Biochemist: The target is a peptidyl-prolyl cis-trans isomerase: MTSAILNTNMGNITIEFFDEQAPNTVANFIKLAKADFYNGVKFHRVIKGFMVQGGDPLTKDDAKINLWGTGGPGYSFADEIHKDNKNDIGTIAMANSGPNTNGSQFFINTASNNFLDGKHTVFGKVVSGMEVITKIENTPTGTSDRPLTPVVIESITFK

The starting minibinder is: MIDLSDLELDFEKEEDGSYIVRVKRKGEEEEYLVIFGPGELKIFLKGKLVRNLSTDFFEGYSEEEKEELLKKAAKQLVLNQIKEEEQ

Predicted complex (target, then binder):
């Protein structure tokens, strides 16, 4: 299994990927990460008791704050809903706008959100740094569930 | 420990296009009212707002898919709320 470390300004999060179960989704995430696509991307939507969402490249630009949540990598790809696709606490899954609209945005589940299991590809799990996720989840938020103090992915490193 | 099998629900589509799911523990009278509106959902207990989520997670589905999805979501969200309140 491939692993990555999300190095954030609130601490480091280690994700173990489900390479076998969601191979295209994992490959897409790794490709974007290795191209520095996520460097400077914010967790722009934080909902306590639900999930923390990031991966929108528009969030690198504060002047585009009204567009945050609408961005992606310029393409879409198919869902990979597998038999073990469970939006359990600590899993990472793809955000989307309907079937087969995966791009770059993702969320980390901070609760059991299994009503999402048929609709959102789960492509990994947090194996270290769940306390960092909890810290992010509890950050004060304002309009559109946006953290008042930015939570930023500074880099992604691979093990 | 409480789980989904301890909950029962009633689903209603309103004239204004919103959806209401009433969720309660079996054998109890108090119910959670889960209201799904455009881009948000609200959970009430005894007329008081206990949770408000801004979310588009329920968009992009057919009307057939929506009823099943909203029932599952309401049940799980209420279960999460109860567990948080009892900890």
């Amino acid at each position: 299994m491939t692993s990555a470390i999300l190095n954030t300004n609130m601490g480091n999060i280690t994700i173990e990927f489900f390479d076998e179960q969601a191979p295209n989704t994992v490959a897409n995430f790794i490709k974007l990460a290795k191209a520095d696509f996520y460097n400077g991307v914010k967790f722009h939507r934080v909902i306590k008791g639900f999930m923390v969402q990031g991966g929108d490249p528009l969030t690198k630009d504060d002047a585009k704050i009204n567009l945050w949540g609408t961005g992606g990598p310029g393409y879409s790809f198919a869902d990979e809903i597998h038999k073990d696709n469970k939006n359990d606490i600590g899993t990472i899954a793809m955000a989307n706008s309907g079937p087969n609209t995966n791009g770059s945005q993702f969320f980390i589940n901070t609760a059991s959100n299994n009503f999402l299991d048929g609709k959102h590809t789960v492509f990994g799990k947090v194996v270290s740094g769940m306390e960092v996720i909890t810290k992010i989840e509890n950050t004060p938020t304002g309009t559109s569930d946006r953290p008042l103090t930015p939570v930023v992915i500074e880099s992604i490193t691979f093990k | 420990m409480i789980d989904l099998s301890d909950l029962e629900l009633d689903f209603e589509k309103e004239e204004d296009g919103s959806y209401i799911v009433r969720v309660k523990r079996k054998g109890e009278e108090e119910e959670y009212l889960v209201i799904f509106g455009p881009g948000e959902l609200k959970i009430f207990l005894k007329g008081k707002l206990v949770r408000n989520l801004s979310t588009d997670f329920f968009e992009g589905y057919s009307e057939e898919e929506k009823e099943e999805l909203l029932k599952k979501a309401a049940k799980q969200l209420v279960l999460n709320q109860i567990k948080e309140e009892e900890q």

Where do they meet?

Structural biologist: A binder strand runs beside target Arg45, Ile47 and Lys48. The next loop reaches target Phe50, Leu116 and Lys119, and a helix covers target Phe115. Every structure and outcome here is computed, with nothing measured in a lab. Each mutant is compared with the template, the best design so far.

Biochemist: Binder Phe57 nestles among target Arg45, Phe50, Met51, Phe107, Leu116 and His120, and Leu69 rests on target Phe115. F57L with L69Y would impair recognition. True?

Structural biologist: True, in the prediction. The mutant has no reliable placement, so I can't trace the decline to either swap.

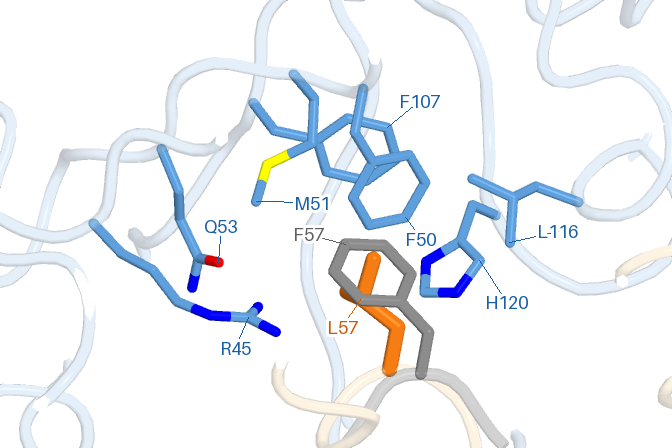
F57L near target Arg45, Phe50 and Leu116, with the old side chain gray, the new orange and target residues blue. Each close-up shows one of several predicted models, with close polar atoms joined by dashes; the discussion ignores those that don't recur across predictions.

Biochemist: Gly39 has no steady contact, while Arg51 hydrogen-bonds to the target's Lys48 backbone. How would you classify G39K with R51K?

Structural biologist: As affinity-enhancing, by prediction, so it becomes the template. Lys51 keeps that bond, Lys39 finds no regular partner, and binder Asn80 now meets target Ala111. These small changes don't clearly explain the gain.

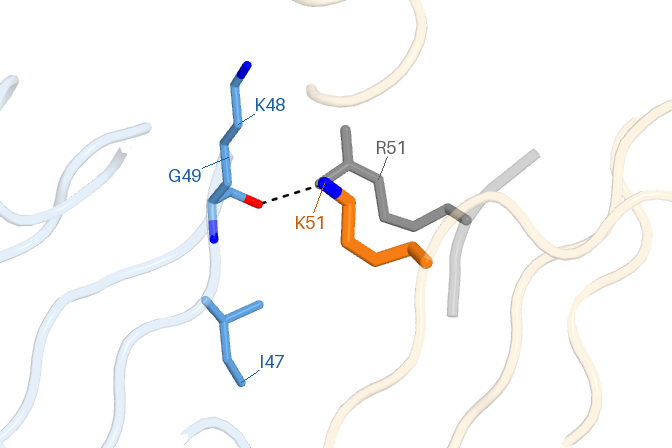
R51K beside target Ile47, Lys48 and Gly49.

Biochemist: Gly60 grazes target Pro99, and Tyr61 leans on target Lys119. What happens to predicted affinity with G60F and Y61E?

Structural biologist: It falls sharply, leaving no trustworthy pose. The loop may need glycine's flexibility, the ring against the lysine, or both.

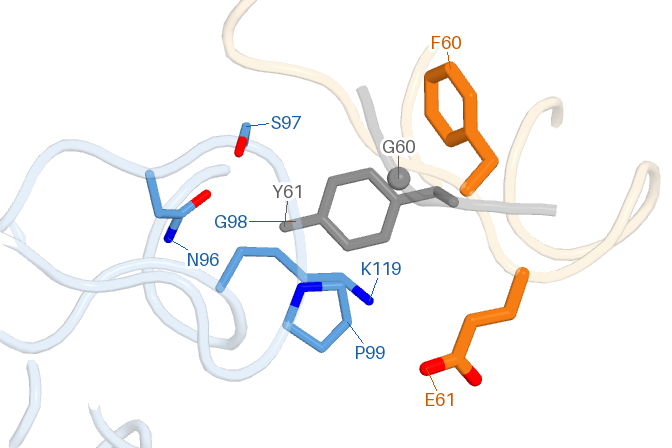
G60F and Y61E overlaid on the template's pose, near target Pro99 and Lys119.

Biochemist: Leu53 now touches target Phe50, and Phe57 sits in its largely hydrophobic pocket. Should we expect L53M with F57E to improve the binder?

Structural biologist: Yes, improvement is expected, and both carry forward. Met53 spans target Ile47 and Phe50. Glu57 still touches target Phe50 and Leu116 and forms a salt bridge with Arg45. Binder Ser54 gains hydrogen bonds to target Arg45 and Asp145, though Leu77 leaves target Phe115. The added polar pairing plausibly outweighs the lost aromatic packing.

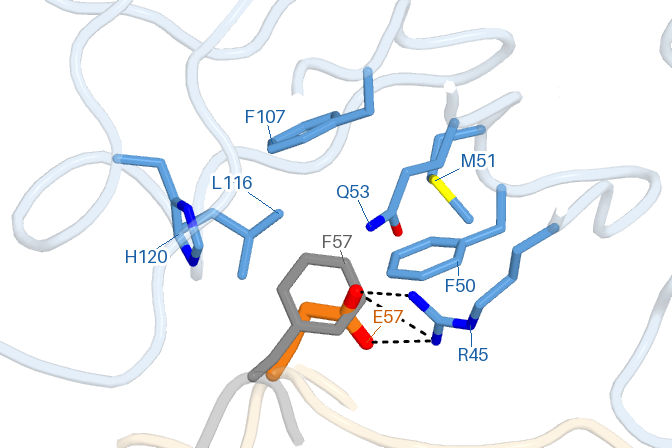
F57E among target Arg45, Phe50, Met51 and Leu116.

Biochemist: Asp56 also bridges to target Arg45, and Tyr61 lies against target Lys119. I need something at least as good as the template. Does D56V with Y61Q qualify?

Structural biologist: No, it is predicted to fall far short, with no dependable pose. Valine cannot form a salt bridge and glutamine lacks a ring; either loss could matter.

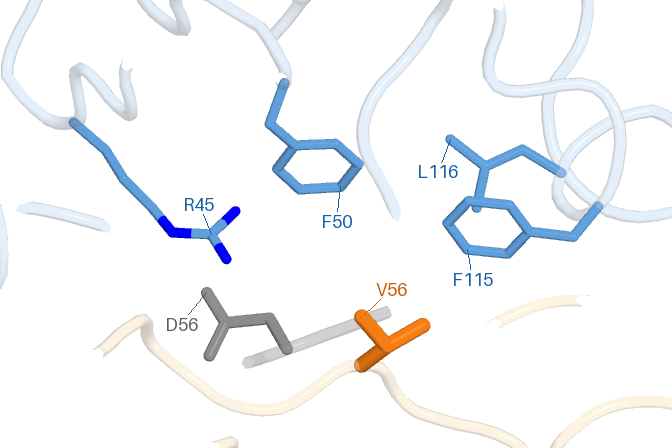
D56V near target Arg45, Phe50, Phe115 and Leu116.

Biochemist: Glu59 makes a backbone hydrogen bond to target Lys119, and Leu69 contacts target Phe115. Is it true that E59F with L69Q would impair recognition?

Structural biologist: Yes, modelled recognition weakens. Phe59 has no lasting contact and Gln69 only brushes Phe115. Binder Leu77 regains that ring, but the Glu84 salt bridge to target Lys48 disappears. Polar glutamine is probably a poorer neighbour for a phenyl ring.

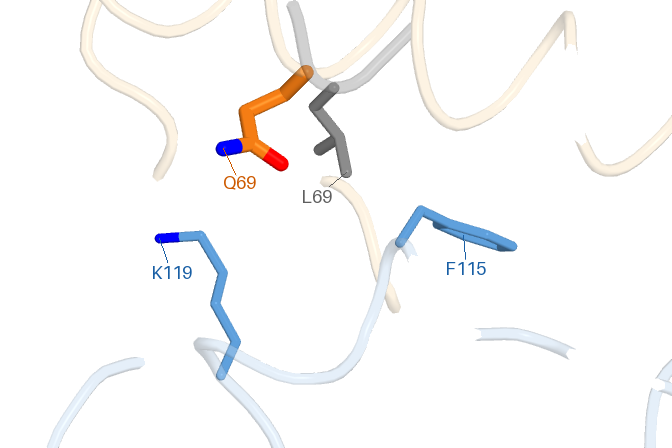
L69Q with target Phe115 and Lys119.

Biochemist: Met53 lies across target Ile47 and Phe50, and Phe58 meets target Phe115. Is M53F with F58Y enhancing, reducing or neutral?

Structural biologist: Strongly affinity-reducing, in the model, and without a credible pose. A rigid ring at 53 or an added hydroxyl at 58 might crowd the interface.

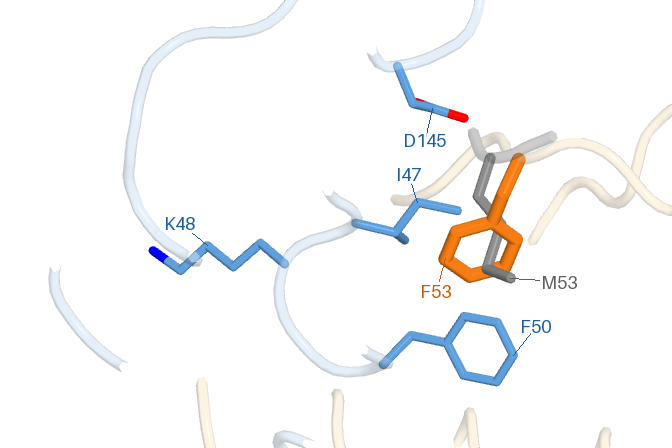
M53F overlaid on the template's pose, near target Ile47, Lys48 and Phe50.

Biochemist: Glu57 pairs with target Arg45, and Tyr61 touches target Lys119. Describe the change in predicted affinity from E57F with Y61W.

Structural biologist: It falls. Trp61 keeps the lysine contact, but Phe57 retains only target Phe50, and binder Glu84 loses target Lys48. I suspect the missing salt bridges.

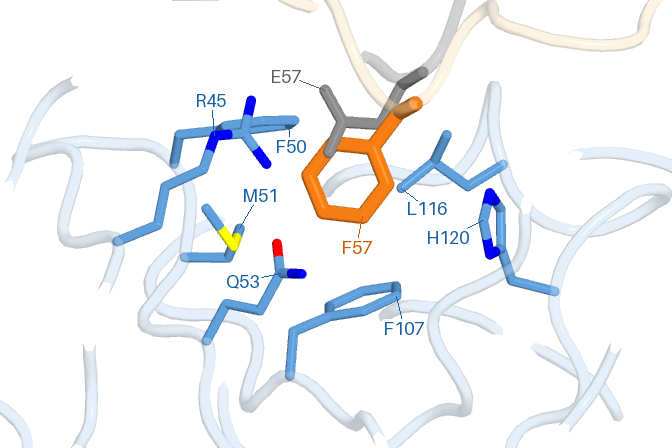
E57F near target Arg45, Phe50 and Leu116.

Biochemist: Take Tyr61 again, on target Lys119, and Ser62, which has no regular partner. Would Y61W with S62E improve things?

Structural biologist: Yes, a gain is predicted, making this the template. Trp61 stays on Lys119, and Glu62 makes no steady contact. The broader ring may cover the lysine better, or the added charge may help. This also suggests Phe57 was the previous mutant's problem.

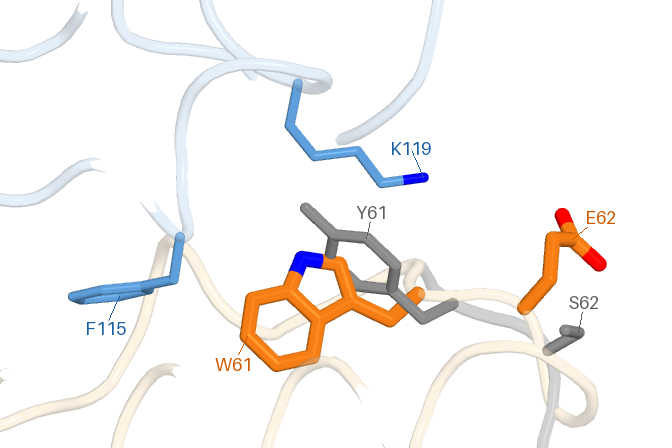
Y61W and S62E near target Phe115 and Lys119.

Biochemist: Glu57 bridges to target Arg45, and Trp61 covers target Lys119. Does reverting both, E57F with W61Y, at least match the template?

Structural biologist: No, it misses by a wide margin in the prediction. Tyr61 still meets Lys119, and Phe57 recovers all its original pocket contacts. Filling that pocket apparently can't replace the salt bridge and tryptophan together.

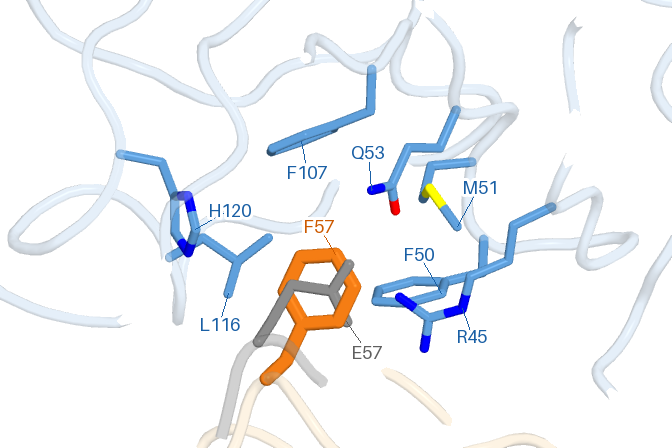
E57F among target Arg45, Phe50, Met51, Phe107, Leu116 and His120.

Biochemist: Asn80 hydrogen-bonds to the target's Ser112 backbone, and Glu84 pairs with target Lys48. N80K with E84Y would impair recognition: true or false?

Structural biologist: True, and severely, as modelled. No convincing pose emerges. Tyrosine gives up the charge pairing, and lysine may be too long for asparagine's bond.

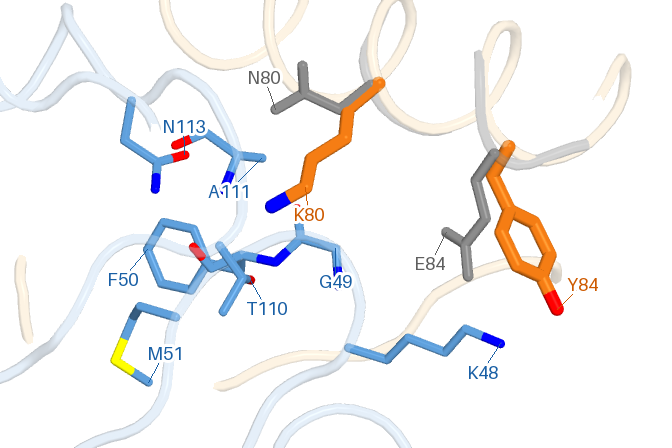
N80K and E84Y overlaid on the template's pose, near target Lys48, Ala111 and Asn113.

Biochemist: Glu65 forms a salt bridge with target Lys119, and Lys72 skims target Phe115. Which class does E65D with K72R fall into?

Structural biologist: Predicted affinity-reducing, by a lot. Arg72 gains packing on Phe115 and a hydrogen bond to the target's Asn114 backbone, but Asp65 scarcely reaches Lys119. Aspartate, one carbon shorter, seems unable to hold the bridge.

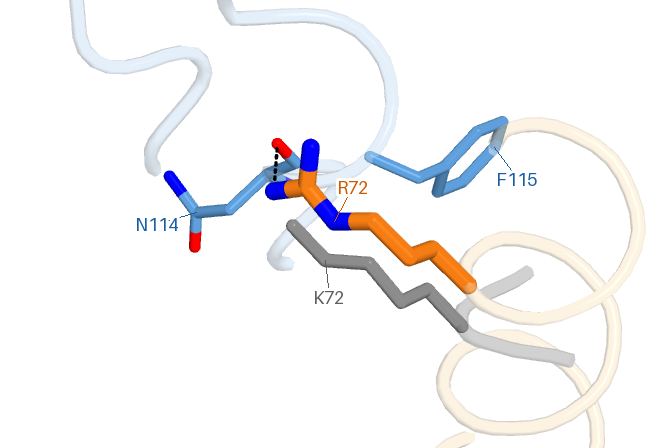
K72R beside target Asn114 and Phe115.

Biochemist: Glu57 and Glu65 pair with target Arg45 and Lys119, respectively. How does predicted affinity respond to E57S with E65D?

Structural biologist: It drops steeply. Both bridges vanish, with Ser57 just grazing target Asn96 and Ser97. Binder Phe58 leaves target Phe115 as Lys72 settles against it. Shortening both side chains probably unseats the loop.

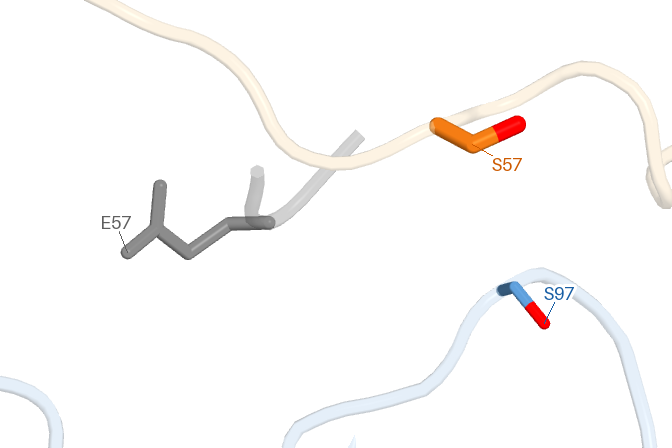
E57S near target Ser97, with the template overlaid on the mutant's pose.

Biochemist: Ala73 sits against target Phe115, and Glu84 against target Lys48. Should A73M with E84K give a better binder?

Structural biologist: No, expect a large decline. Met73 reaches target Phe50 as well, and Lys72 gains Phe115, but Lys84 has no stable partner. Binder Phe58 loses target Phe115, while Gln76 and Asn80 lose target Ser112. Methionine's bulk may displace the helix, and Lys48 may repel the new lysine.

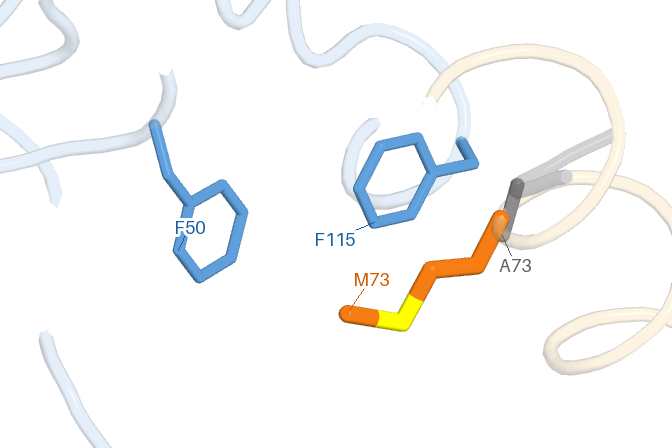
A73M beside target Phe50 and Phe115.

Biochemist: Leu77 now touches target Phe50 and Phe115, while Gln81 has no consistent contact. Is L77I with Q81I at least as good as the template?

Structural biologist: Yes, it is predicted to surpass it and becomes the template. Ile77 keeps only Phe115, Ile81 makes no steady contact, and binder Ser54 loses its backbone bond to target Asp145. The contacts don't account for the gain.

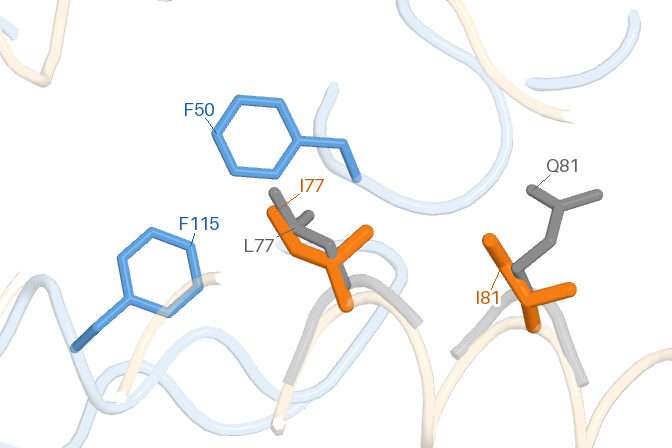
L77I and Q81I with target Phe50 and Phe115.

Biochemist: Glu57 and Glu84 bridge to target Arg45 and Lys48, respectively. Would E57K with E84D impair recognition?

Structural biologist: Yes, predicted recognition suffers badly, and the pose becomes uncertain. Lysine would face a like charge in Arg45, and aspartate may not reach Lys48.

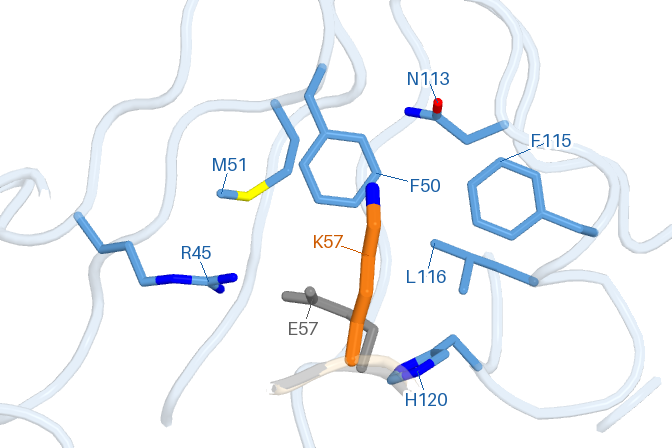
E57K overlaid on the template's pose, near target Arg45, Phe50 and Leu116.

Biochemist: Which design comes out best?

Structural biologist: The one carrying G39K, R51K, L53M, F57E, Y61W, S62E, L77I and Q81I. Its predicted interface is confident and far better than the start's: MIDLSDLELDFEKEEDGSYIVRVKRKGEEEEYLVIFGPKELKIFLKGKLVKNMSTDEFEGWEEEEKEELLKKAAKQIVLNIIKEEEQ

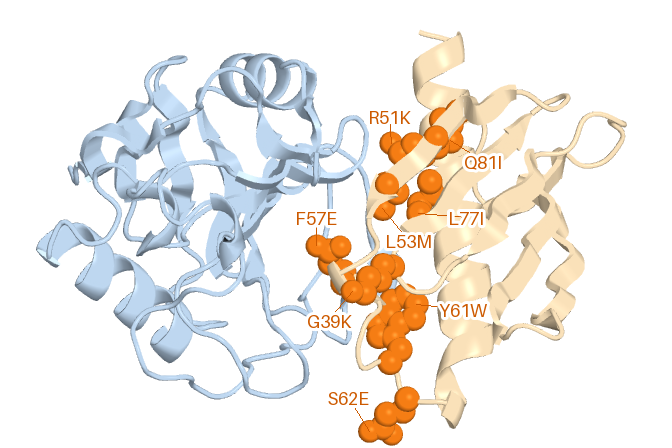
The final complex, target pale blue and binder pale orange, with changed side chains as orange spheres.

Biochemist: What does this target want from a binder?

Structural biologist: The swaps came in pairs, so individual roles are inferred. The predictions favor acids facing the target's positive charges: Asp56 and Glu57 at Arg45, Glu65 at Lys119, and Glu84 at Lys48. They favor flexible Met53 over target Ile47 and Phe50, aromatic Trp61 on target Lys119, and Phe58, small Ala73 and Ile77 around target Phe115. Binder Lys51, Ser54 and Asn80 supply hydrogen bonds to the target's backbone. They disfavor shortening, neutralizing or reversing those acids, removing the ring at 61, and adding bulk at 60 or 73, even when a swap brings new contacts.